# Mutating a nanobody against small ribosomal subunit protein bS6

The target is small ribosomal subunit protein bS6 from a candidate division WOR-3 bacterium.

Target sequence: MRNYEMVVILDTALADTDRDSLIGKLKNIIEKKGKLQAMEIWGKRELAYEINHRKEGFYVIFNFEAPPETINELKQEIRMNKSYLRELIVRK

Starting nanobody, numbered sequentially rather than by an antibody scheme: EVQLVESGGGVVQPGGSLRLSCVASRIGYRIGTAAWYRQTPGNQRDWLATILANGITFYADSVKGRFTVSRDNAKNTVYLQMNSLRPEDTALYYCRDSEKGYWGQGTLVTVSS

The two are predicted to dock like this:
Amino acid sequence: MRNYEMVVILDTALADTDRDSLIGKLKNIIEKKGKLQAMEIWGKRELAYEINHRKEGFYVIFNFEAPPETINELKQEIRMNKSYLRELIVRK
Amino acid sequence: EVQLVESGGGVVQPGGSLRLSCVASRIGYRIGTAAWYRQTPGNQRDWLATILANGITFYADSVKGRFTVSRDNAKNTVYLQMNSLRPEDTALYYCRDSEKGYWGQGTLVTVSS
């Protein structure tokens, strides 16, 4: 079990219900073998630089404790869906 | 400007229960994603629970199984049901509209014998 922070930027073109479902998917992956310590939804913010012609993204931050295999599962989920504009996972 | 207003705090014995409520001061304002935090003097605010507009809930491990976040969208109200309270739960409790960044001013919960 190790501590991580994940920042996820979601496409603002998503309907709110689809966006919330993706956030729920990430929660489920984390909680399968890990523990959520904190979560923040920052909402729509301007990007420092355009990503795929997007000027803004929807920011969600997770702080969690999980085994390393959870990180692989998170990266796989994020890689499989183009609605994730960016992710950053940092070990604490 | 919108102000969130928490209520339901008070003094309770260990093992007791309290239900906190969070409402908005402006008629017509709809609370989006909502979260509950708590703070003790000299410490950062600790995240406790989040409820999305669609009802999906998230909990910090320290309160999972004891606290329940819920919402009544018809009343535009978010709740935190706190059960099996412990002295360590003594804190100032805040509601936040996470997407818009609005905070309440807090409601004090004291758990003491």
């Amino acid at each position: 079990m190790r501590n991580y922070e994940m920042v996820v930027i979601l496409d603002t073109a998503l309907a709110d219900t689809d966006r919330d479902s993706l956030i729920g998917k990430l929660k489920n992956i984390i909680e399968k073998k890990g523990k959520l310590q904190a979560m923040e939804i920052w909402g729509k913010r301007e990007l420092a630089y355009e990503i795929n012609h997007r000027k803004e993204g929807f920011y969600v931050i997770f702080n969690f404790e999980a085994p390393p295999e959870t990180i692989n599962e998170l990266k796989q989920e994020i890689r499989m869906n183009k609605s994730y504009l960016r992710e950053l996972i940092v070990r604490k | 400007e919108v102000q969130l207003v928490e209520s339901g705090g008070g003094v309770v014995q260990p093992g007791g229960s309290l239900r906190l409520s969070c409402v908005a001061s402006r008629i017509g304002y709809r609370i989006g994603t909502a979260a509950w935090y708590r703070q003790t003097p000299g410490n950062q605010r600790d995240w406790l629970a989040t409820i999305l507009a669609n009802g999906i809930t998230f909990y910090a491990d320290s309160v999972k199984g004891r606290f329940t976040v819920s919402r009544d969208n018809a009343k535009n109200t978010v709740y935190l049901q706190m059960n099996s309270l412990r002295p360590e739960d003594t804190a100032l409790y805040y509601c936040r509209d996470s997407e818009k960044g609005y905070w309440g001013q807090g409601t004090l919960v004291t758990v003491s014998s």

All structures and binding effects described here are predicted by computation, and none is measured in a laboratory.

## Candidate 1: p.Ser98Leu

The thing to know about p.Ser98Leu is that it is predicted to weaken the interaction with the target greatly. In the starting design, Ser98 in the binder's CDR3 loop only grazes target Ile41. With leucine, no reliable binding arrangement emerges, so there are no new contacts to inspect. Leucine might seem a natural partner for isoleucine, but there may be too little room for it. The starting design remains the running best.

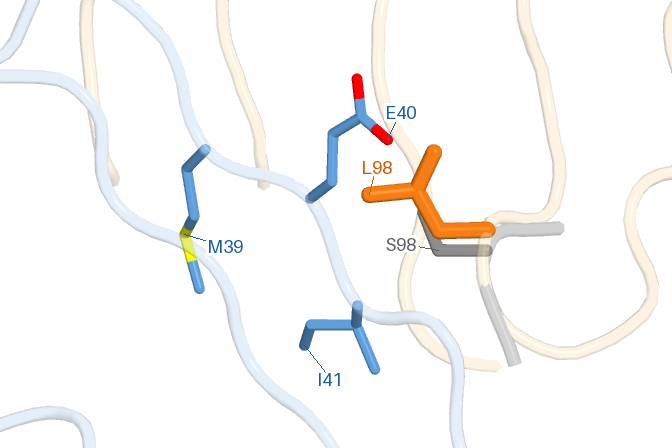
The p.Ser98Leu site, with the old side chain gray, the new one orange, and target Met39, Glu40 and Ile41 blue. Only one of the repeated predictions is pictured each time, with dashes for its possible hydrogen bonds; the text goes by what most predictions agree on, which may be fewer bonds.

## Candidate 2: p.Ala53Ser and p.Asn54Ala

Once p.Ala53Ser and p.Asn54Ala are made, the predicted interaction stays about as it is in the running best. Both CDR2 positions face Asp20 on a target helix. Residue 53 brushes it as either alanine or serine. Ala54 keeps the asparagine's packing and adds a backbone hydrogen bond to Asp20, which binder Ile56 now also touches. The asparagine's amide appears dispensable in this pairing, but neither mutation is kept.

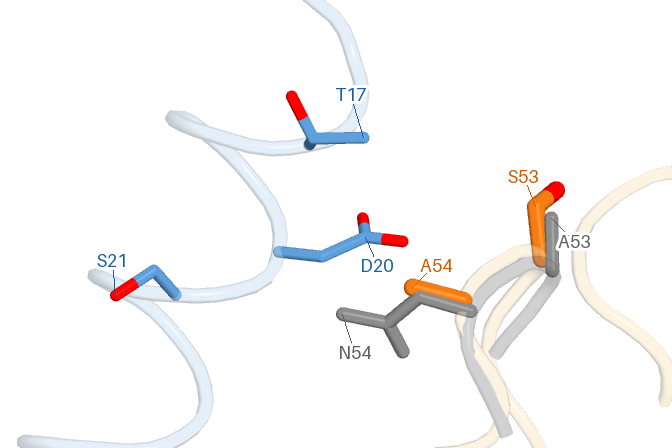
The p.Ala53Ser and p.Asn54Ala sites with target Thr17, Asp20 and Ser21.

## Candidate 3: p.Glu99Asp

If the binder takes on p.Glu99Asp, its engagement with the target is expected to improve. Glu99 in CDR3 forms a salt bridge with target Arg19 and rests against target Phe58. Aspartate, one methylene shorter, keeps the bridge but gives up that packing and lies near the like charge of target Asp16.

Elsewhere, binder Tyr37 gains a hydrogen bond to target Glu40, and binder Arg96 bonds to the backbone of target Ile41, despite approaching the target's positive Arg45. Binder Trp47 leaves target Leu36 and Gln37, and binder Lys64 loses its salt bridge to target Glu31. The shorter side chain may let the nanobody settle more favorably against the target's strand. This becomes the running best.

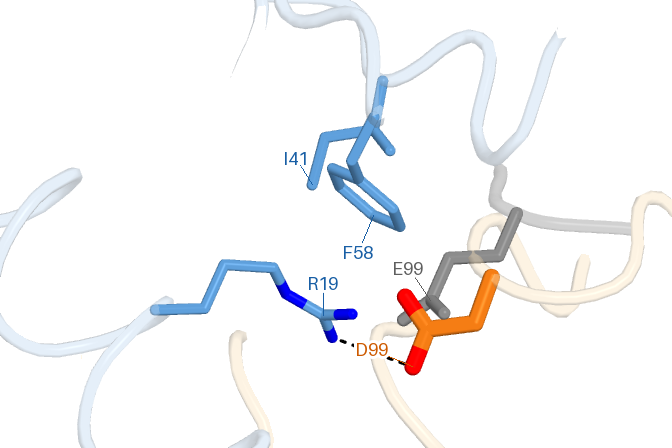
The p.Glu99Asp site with target Arg19, Ile41 and Phe58.

## Candidate 4: p.Asn54Ser

It would seem that p.Asn54Ser leaves predicted affinity lower. Serine retains the packing and backbone hydrogen bond with target Asp20 and adds a further hydrogen bond to it. However, binder Tyr37, Ala53 and Arg96 lose their hydrogen bonds, while the earlier contacts of binder Trp47 and Lys64 return. A drift toward the starting arrangement may outweigh the local gain, and the mutation is dropped.

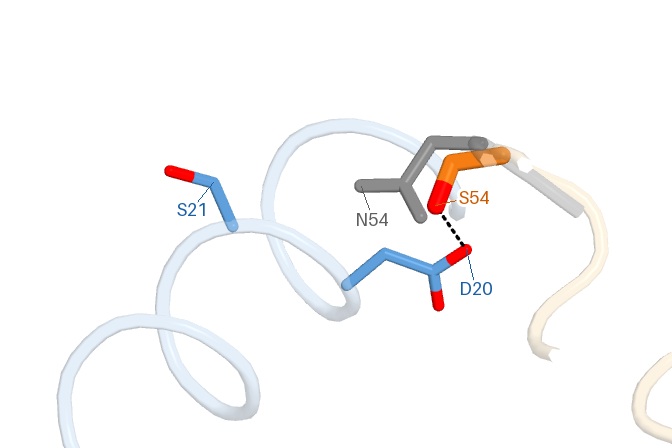
The p.Asn54Ser site with target Asp20 and Ser21.

## Candidate 5: p.Thr50Trp and p.Leu52His

Provided p.Thr50Trp and p.Leu52His are present, the binder's hold is predicted to loosen sharply. In the running best, these CDR2 residues lie directly against the target, Thr50 on Met39 and Leu52 on Asp20 and Ile23. The candidate cannot be placed with confidence. Tryptophan may be too bulky, or histidine too polar beside Ile23, but their effects cannot be separated. Neither is kept.

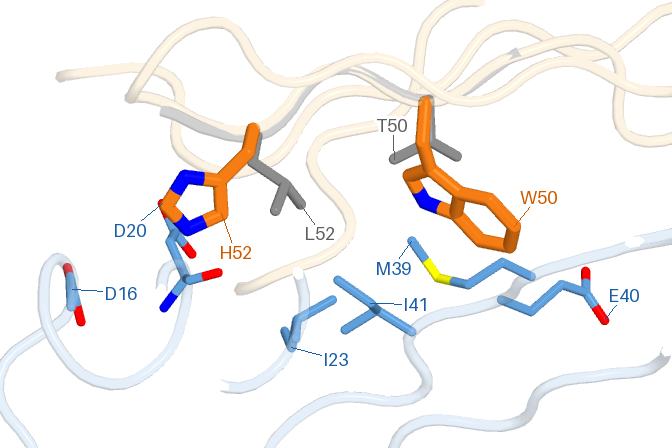
The p.Thr50Trp and p.Leu52His mutations laid onto the earlier pose, with target Asp16, Asp20, Ile23, Met39, Glu40 and Ile41.

## Candidate 6: p.Ala34Pro

With p.Ala34Pro, the prediction is a better binder than the running best. Neither alanine nor proline at this CDR1 position makes lasting contact with the target. Neighboring Thr33 gains a hydrogen bond to target Arg19, while binder Asn54 and Thr57 lose backbone hydrogen bonds to target Asp20 and Lys27, respectively. Proline restricts the backbone and may steady a useful shape, though the contacts do not clearly explain the gain. Pro34 joins Asp99 in the running best.

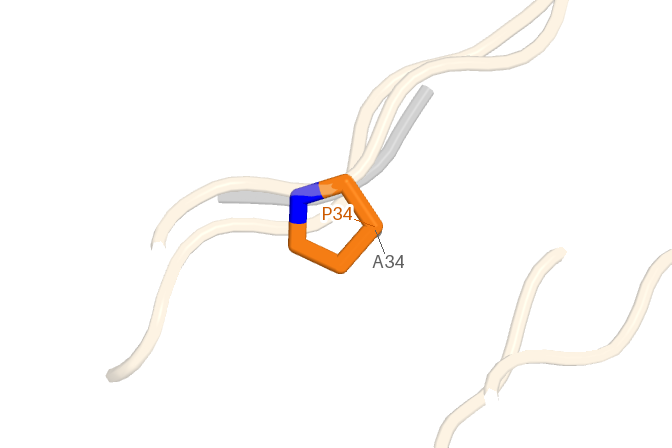
The p.Ala34Pro site, with no target residue close enough to draw.

## Candidate 7: p.Asn54Tyr and p.Phe58Arg

The thing to know about p.Asn54Tyr with p.Phe58Arg is that the pair severely weakens the modelled interaction. Beforehand, binder Asn54 rests on target Asp20, and binder Phe58 in CDR2 nestles among target Ile23, Lys27, Leu36 and Met39. Afterward, no trustworthy complex is found. Arginine would bring a positive charge into a largely nonpolar patch beside a lysine, and tyrosine could crowd the helix. Either could be responsible, and both are discarded.

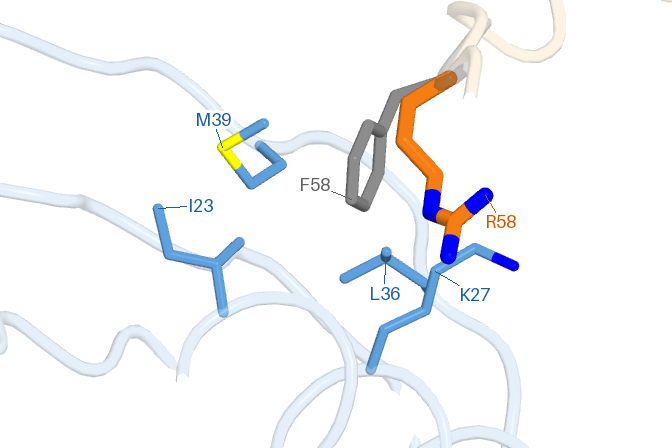
The p.Phe58Arg mutation laid onto the earlier pose, with target Ile23, Lys27, Leu36 and Met39.

## Candidate 8: p.Asn54Ala and p.Arg96Lys

Once p.Asn54Ala and p.Arg96Lys are made, the predicted interaction is badly undermined. Ala54 still touches target Asp20 and gains a backbone hydrogen bond to it. In CDR3, Lys96 loses arginine's bond to the target Ile41 backbone and finds no stable partner. Binder Tyr37 and Trp47 also let go of target Glu40, and binder Thr33 of target Arg19.

Because Ala54 is tolerated in candidate 2, suspicion falls on losing arginine's guanidinium group, a versatile hydrogen bond donor, although that change is not tested alone. The running best stands.

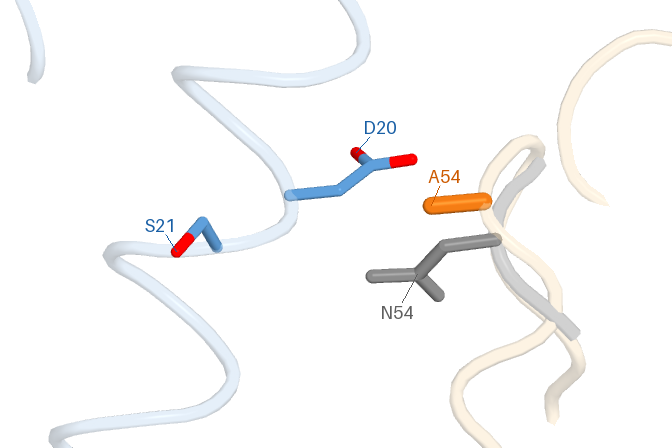
The p.Asn54Ala site with target Asp20 and Ser21.

## Candidate 9: p.Phe58Val

If the binder takes on p.Phe58Val, its engagement is expected to be impaired. Valine still meets target Lys27 and Met39 but, unlike the aromatic ring, does not reach Ile23 or Leu36. Among other shifts, binder Asp61 trades its salt bridge with target Lys35 for a backbone hydrogen bond with target Leu36. This patch seems to need size as well as nonpolar character, so the binder keeps Phe58.

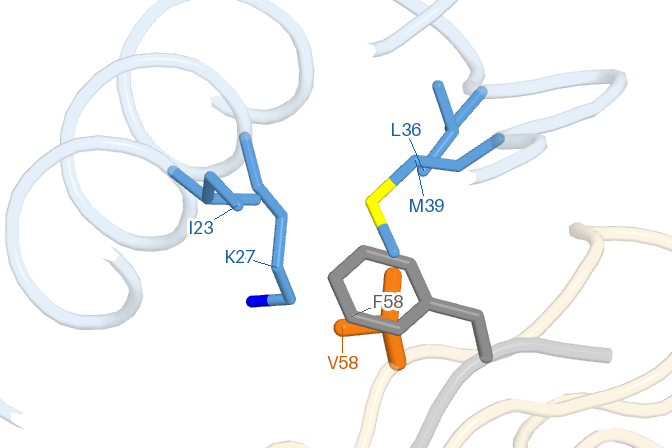
The p.Phe58Val site with target Ile23, Lys27, Leu36 and Met39.

## Candidate 10: p.Ala53Ile and p.Ser98Gly

It would seem that p.Ala53Ile and p.Ser98Gly leave computed affinity higher. Ile53 keeps the backbone hydrogen bond to target Asp20 and extends to pack against target Asp16. Where Ser98 presses on target Ile41, Gly98 only skims Ile41, Trp42 and Gly43.

Binder Thr50 gains a hydrogen bond to the backbone of target Met39, binder Trp47 regains target Gln37, and binder Asn54 recovers its backbone bond to Asp20. Target Arg19, meanwhile, loses its links to binder Thr33 and Asp99. Removing a side chain may ease the fit along the strand while isoleucine adds surface against the helix. The credit belongs to the pair, and both enter the running best.

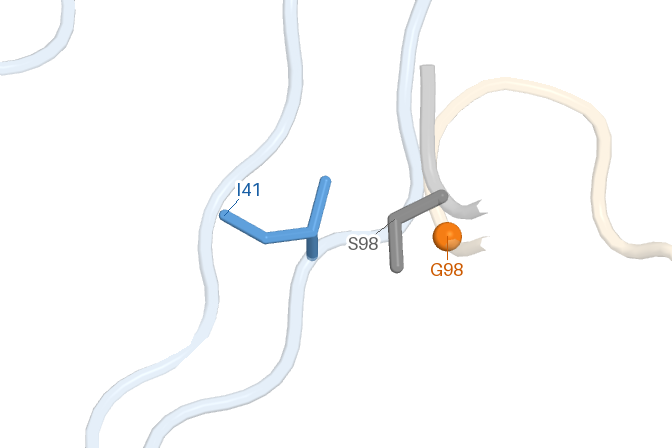
The p.Ser98Gly site with target Ile41.

## Candidate 11: p.Asn54Ser

Provided p.Asn54Ser is the only change to this running best, the binder's predicted grip holds about steady. Serine again adds a hydrogen bond to target Asp20, and binder Leu52 picks up target Ile41 as binder Trp47 leaves target Glu40. Unlike in candidate 4, the hydrogen bonds of binder Tyr37 and Arg96 survive, which may explain why the same mutation fares differently. Asn54 is retained.

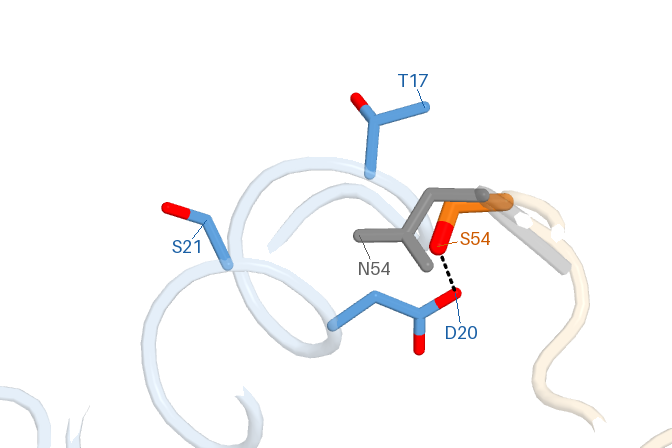
The p.Asn54Ser site with target Thr17, Asp20 and Ser21.

## Candidate 12: p.Lys100Ser

With p.Lys100Ser, the binder is predicted to be on par with the running best. This CDR3 residue has no persistent target contact before or after, and the only addition is binder Leu52 touching target Ile41. The lysine's length and charge appear to matter little here. The mutation is not carried forward.

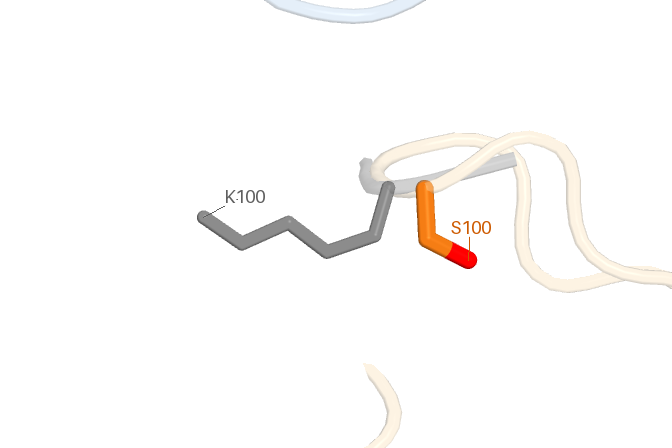
The p.Lys100Ser site, with no target residue near enough to show.

## Candidate 13: p.Thr50Val

The thing to know about p.Thr50Val is that it greatly weakens the predicted interaction. Binder Thr50 both packs against target Met39 and hydrogen bonds to its backbone. Valine has nearly the same shape, with a methyl in place of the hydroxyl, yet makes only glancing contact with target Met39 and Ile41. Binder Thr57 also loses its backbone bond to target Lys27. The hydroxyl probably anchors CDR2 to the strand, and Thr50 stays.

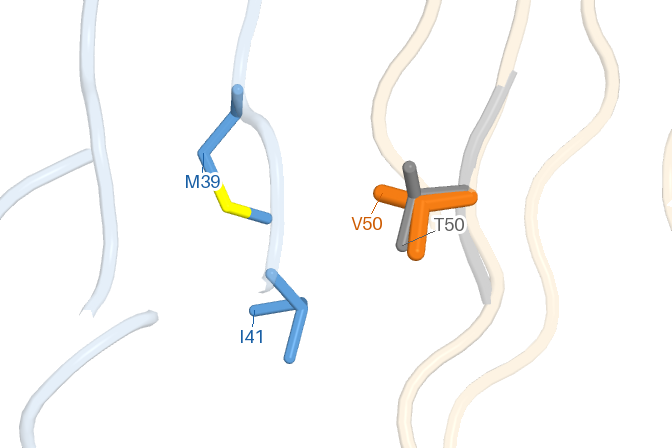
The p.Thr50Val site with target Met39 and Ile41.

## Candidate 14: p.Asn54Ser and p.Gly98Ser

Once p.Asn54Ser and p.Gly98Ser are made, the modelled interaction is strongly undermined. Ser54 adds its usual bond to target Asp20. Ser98 grazes target Ile41 but lacks glycine's light contact with Trp42 and Gly43, and binder Tyr37 and Trp47 both disengage from target Glu40. Since Ser54 alone is neutral on this background, the loss points to Ser98, by itself or in combination with Ser54. Neither is adopted.

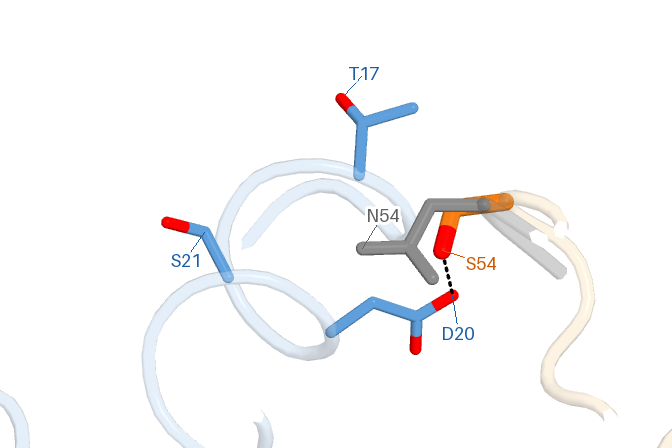
The p.Asn54Ser site beside target Thr17, Asp20 and Ser21.

## Candidate 15: p.Gly98Ser and p.Asp99Gln

If the binder takes on p.Gly98Ser and p.Asp99Gln, its engagement is predicted to suffer. Gln99 rests on target Phe58, as Asp99 does in the running best, and Ser98 meets target Ile41 more firmly than glycine does. Yet binder Thr50 and Thr57 lose their hydrogen bonds, and binder Trp47 slips off target Gln37. This fits the idea that a side chain at binder position 98 disturbs the seating, though glutamine may contribute. The running best is unchanged.

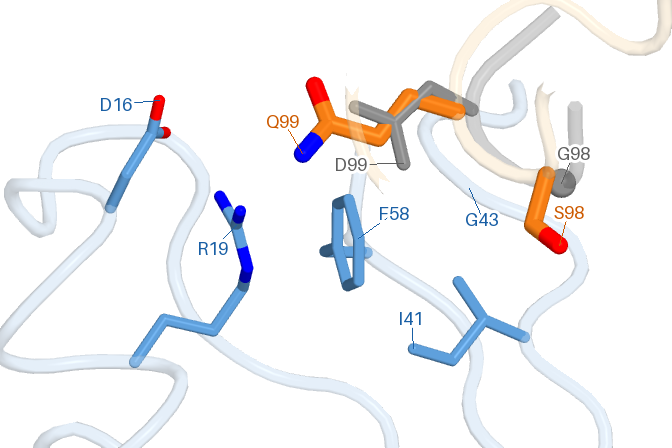
The p.Gly98Ser and p.Asp99Gln sites with target Asp16, Arg19, Ile41, Gly43 and Phe58.

## Candidate 16: p.Tyr59Trp

It would seem that p.Tyr59Trp leaves predicted affinity about where it is. Tyr59 in CDR2 scarcely reaches target Leu36, and tryptophan finds no consistent contact. Binder Thr33 regains its bond to target Arg19, while binder Thr57 loses its bond to target Lys27 and binder Asp61 its packing on target Lys35. A larger ring apparently offers little at this edge, and it is not kept.

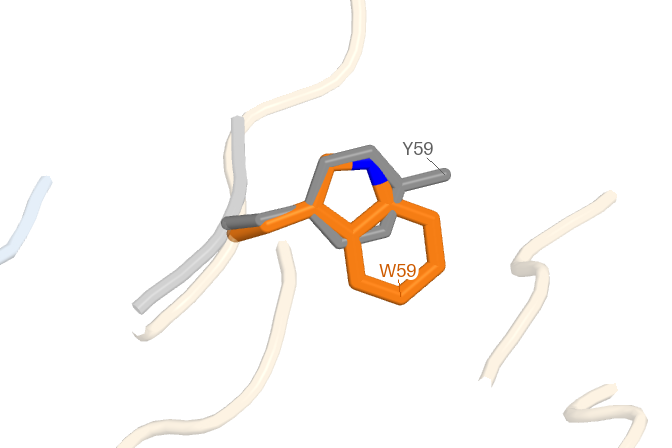
The p.Tyr59Trp site, with no target residue within drawing distance.

## The design with p.Ala34Pro, p.Ala53Ile, p.Ser98Gly and p.Glu99Asp

The overall best is candidate 10. It is predicted to bind far better than the starting nanobody, and its interface is modelled with confidence.

Final sequence: EVQLVESGGGVVQPGGSLRLSCVASRIGYRIGTPAWYRQTPGNQRDWLATILINGITFYADSVKGRFTVSRDNAKNTVYLQMNSLRPEDTALYYCRDGDKGYWGQGTLVTVSS

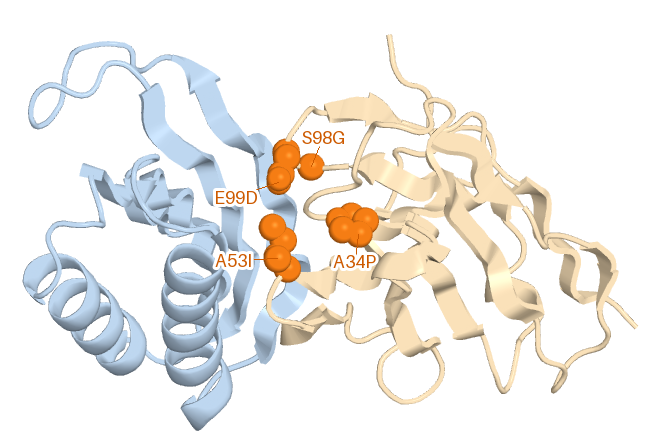
The whole final complex, with the target pale blue, the binder pale orange, and side chains that differ from the start as orange spheres.

## What this target wants from a binder

Along the target's strand, the predictions favor hydrogen bonds and a close fit. Binder position 50 calls for a small hydroxyl-bearing residue, threonine, to bond to the backbone of target Met39, and position 96 probably for arginine to reach the backbone of target Ile41. Glycine is favored at binder position 98. The framework also takes part, although it is not mutated here: binder Tyr37 bonds to target Glu40, binder Trp47 covers target Gln37 through Glu40, and binder Asp61 pairs with target Lys35.

Toward the helix, the predictions favor phenylalanine at binder position 58, spanning target Ile23, Lys27, Leu36 and Met39. Binder Leu52 and Ile53 supply nonpolar packing, while binder residues 53, 54 and 57 provide backbone hydrogen bonds. Aspartate is preferred to glutamate at binder position 99, and proline to alanine at 34, apparently through indirect effects. Binder positions 59 and 100 tolerate the changes tried, whereas 54 depends on its background.

The predictions argue against bulk at binder position 98, losing the hydroxyl at 50, and a smaller residue at 58. Less certainly, since the evidence comes from paired mutations, they disfavor a charge at 58, large rings at 50, 52 or 54, and lysine at 96. An added contact is not enough in itself: the salt bridge from binder Lys64 to target Glu31 returns repeatedly, but never with a predicted improvement.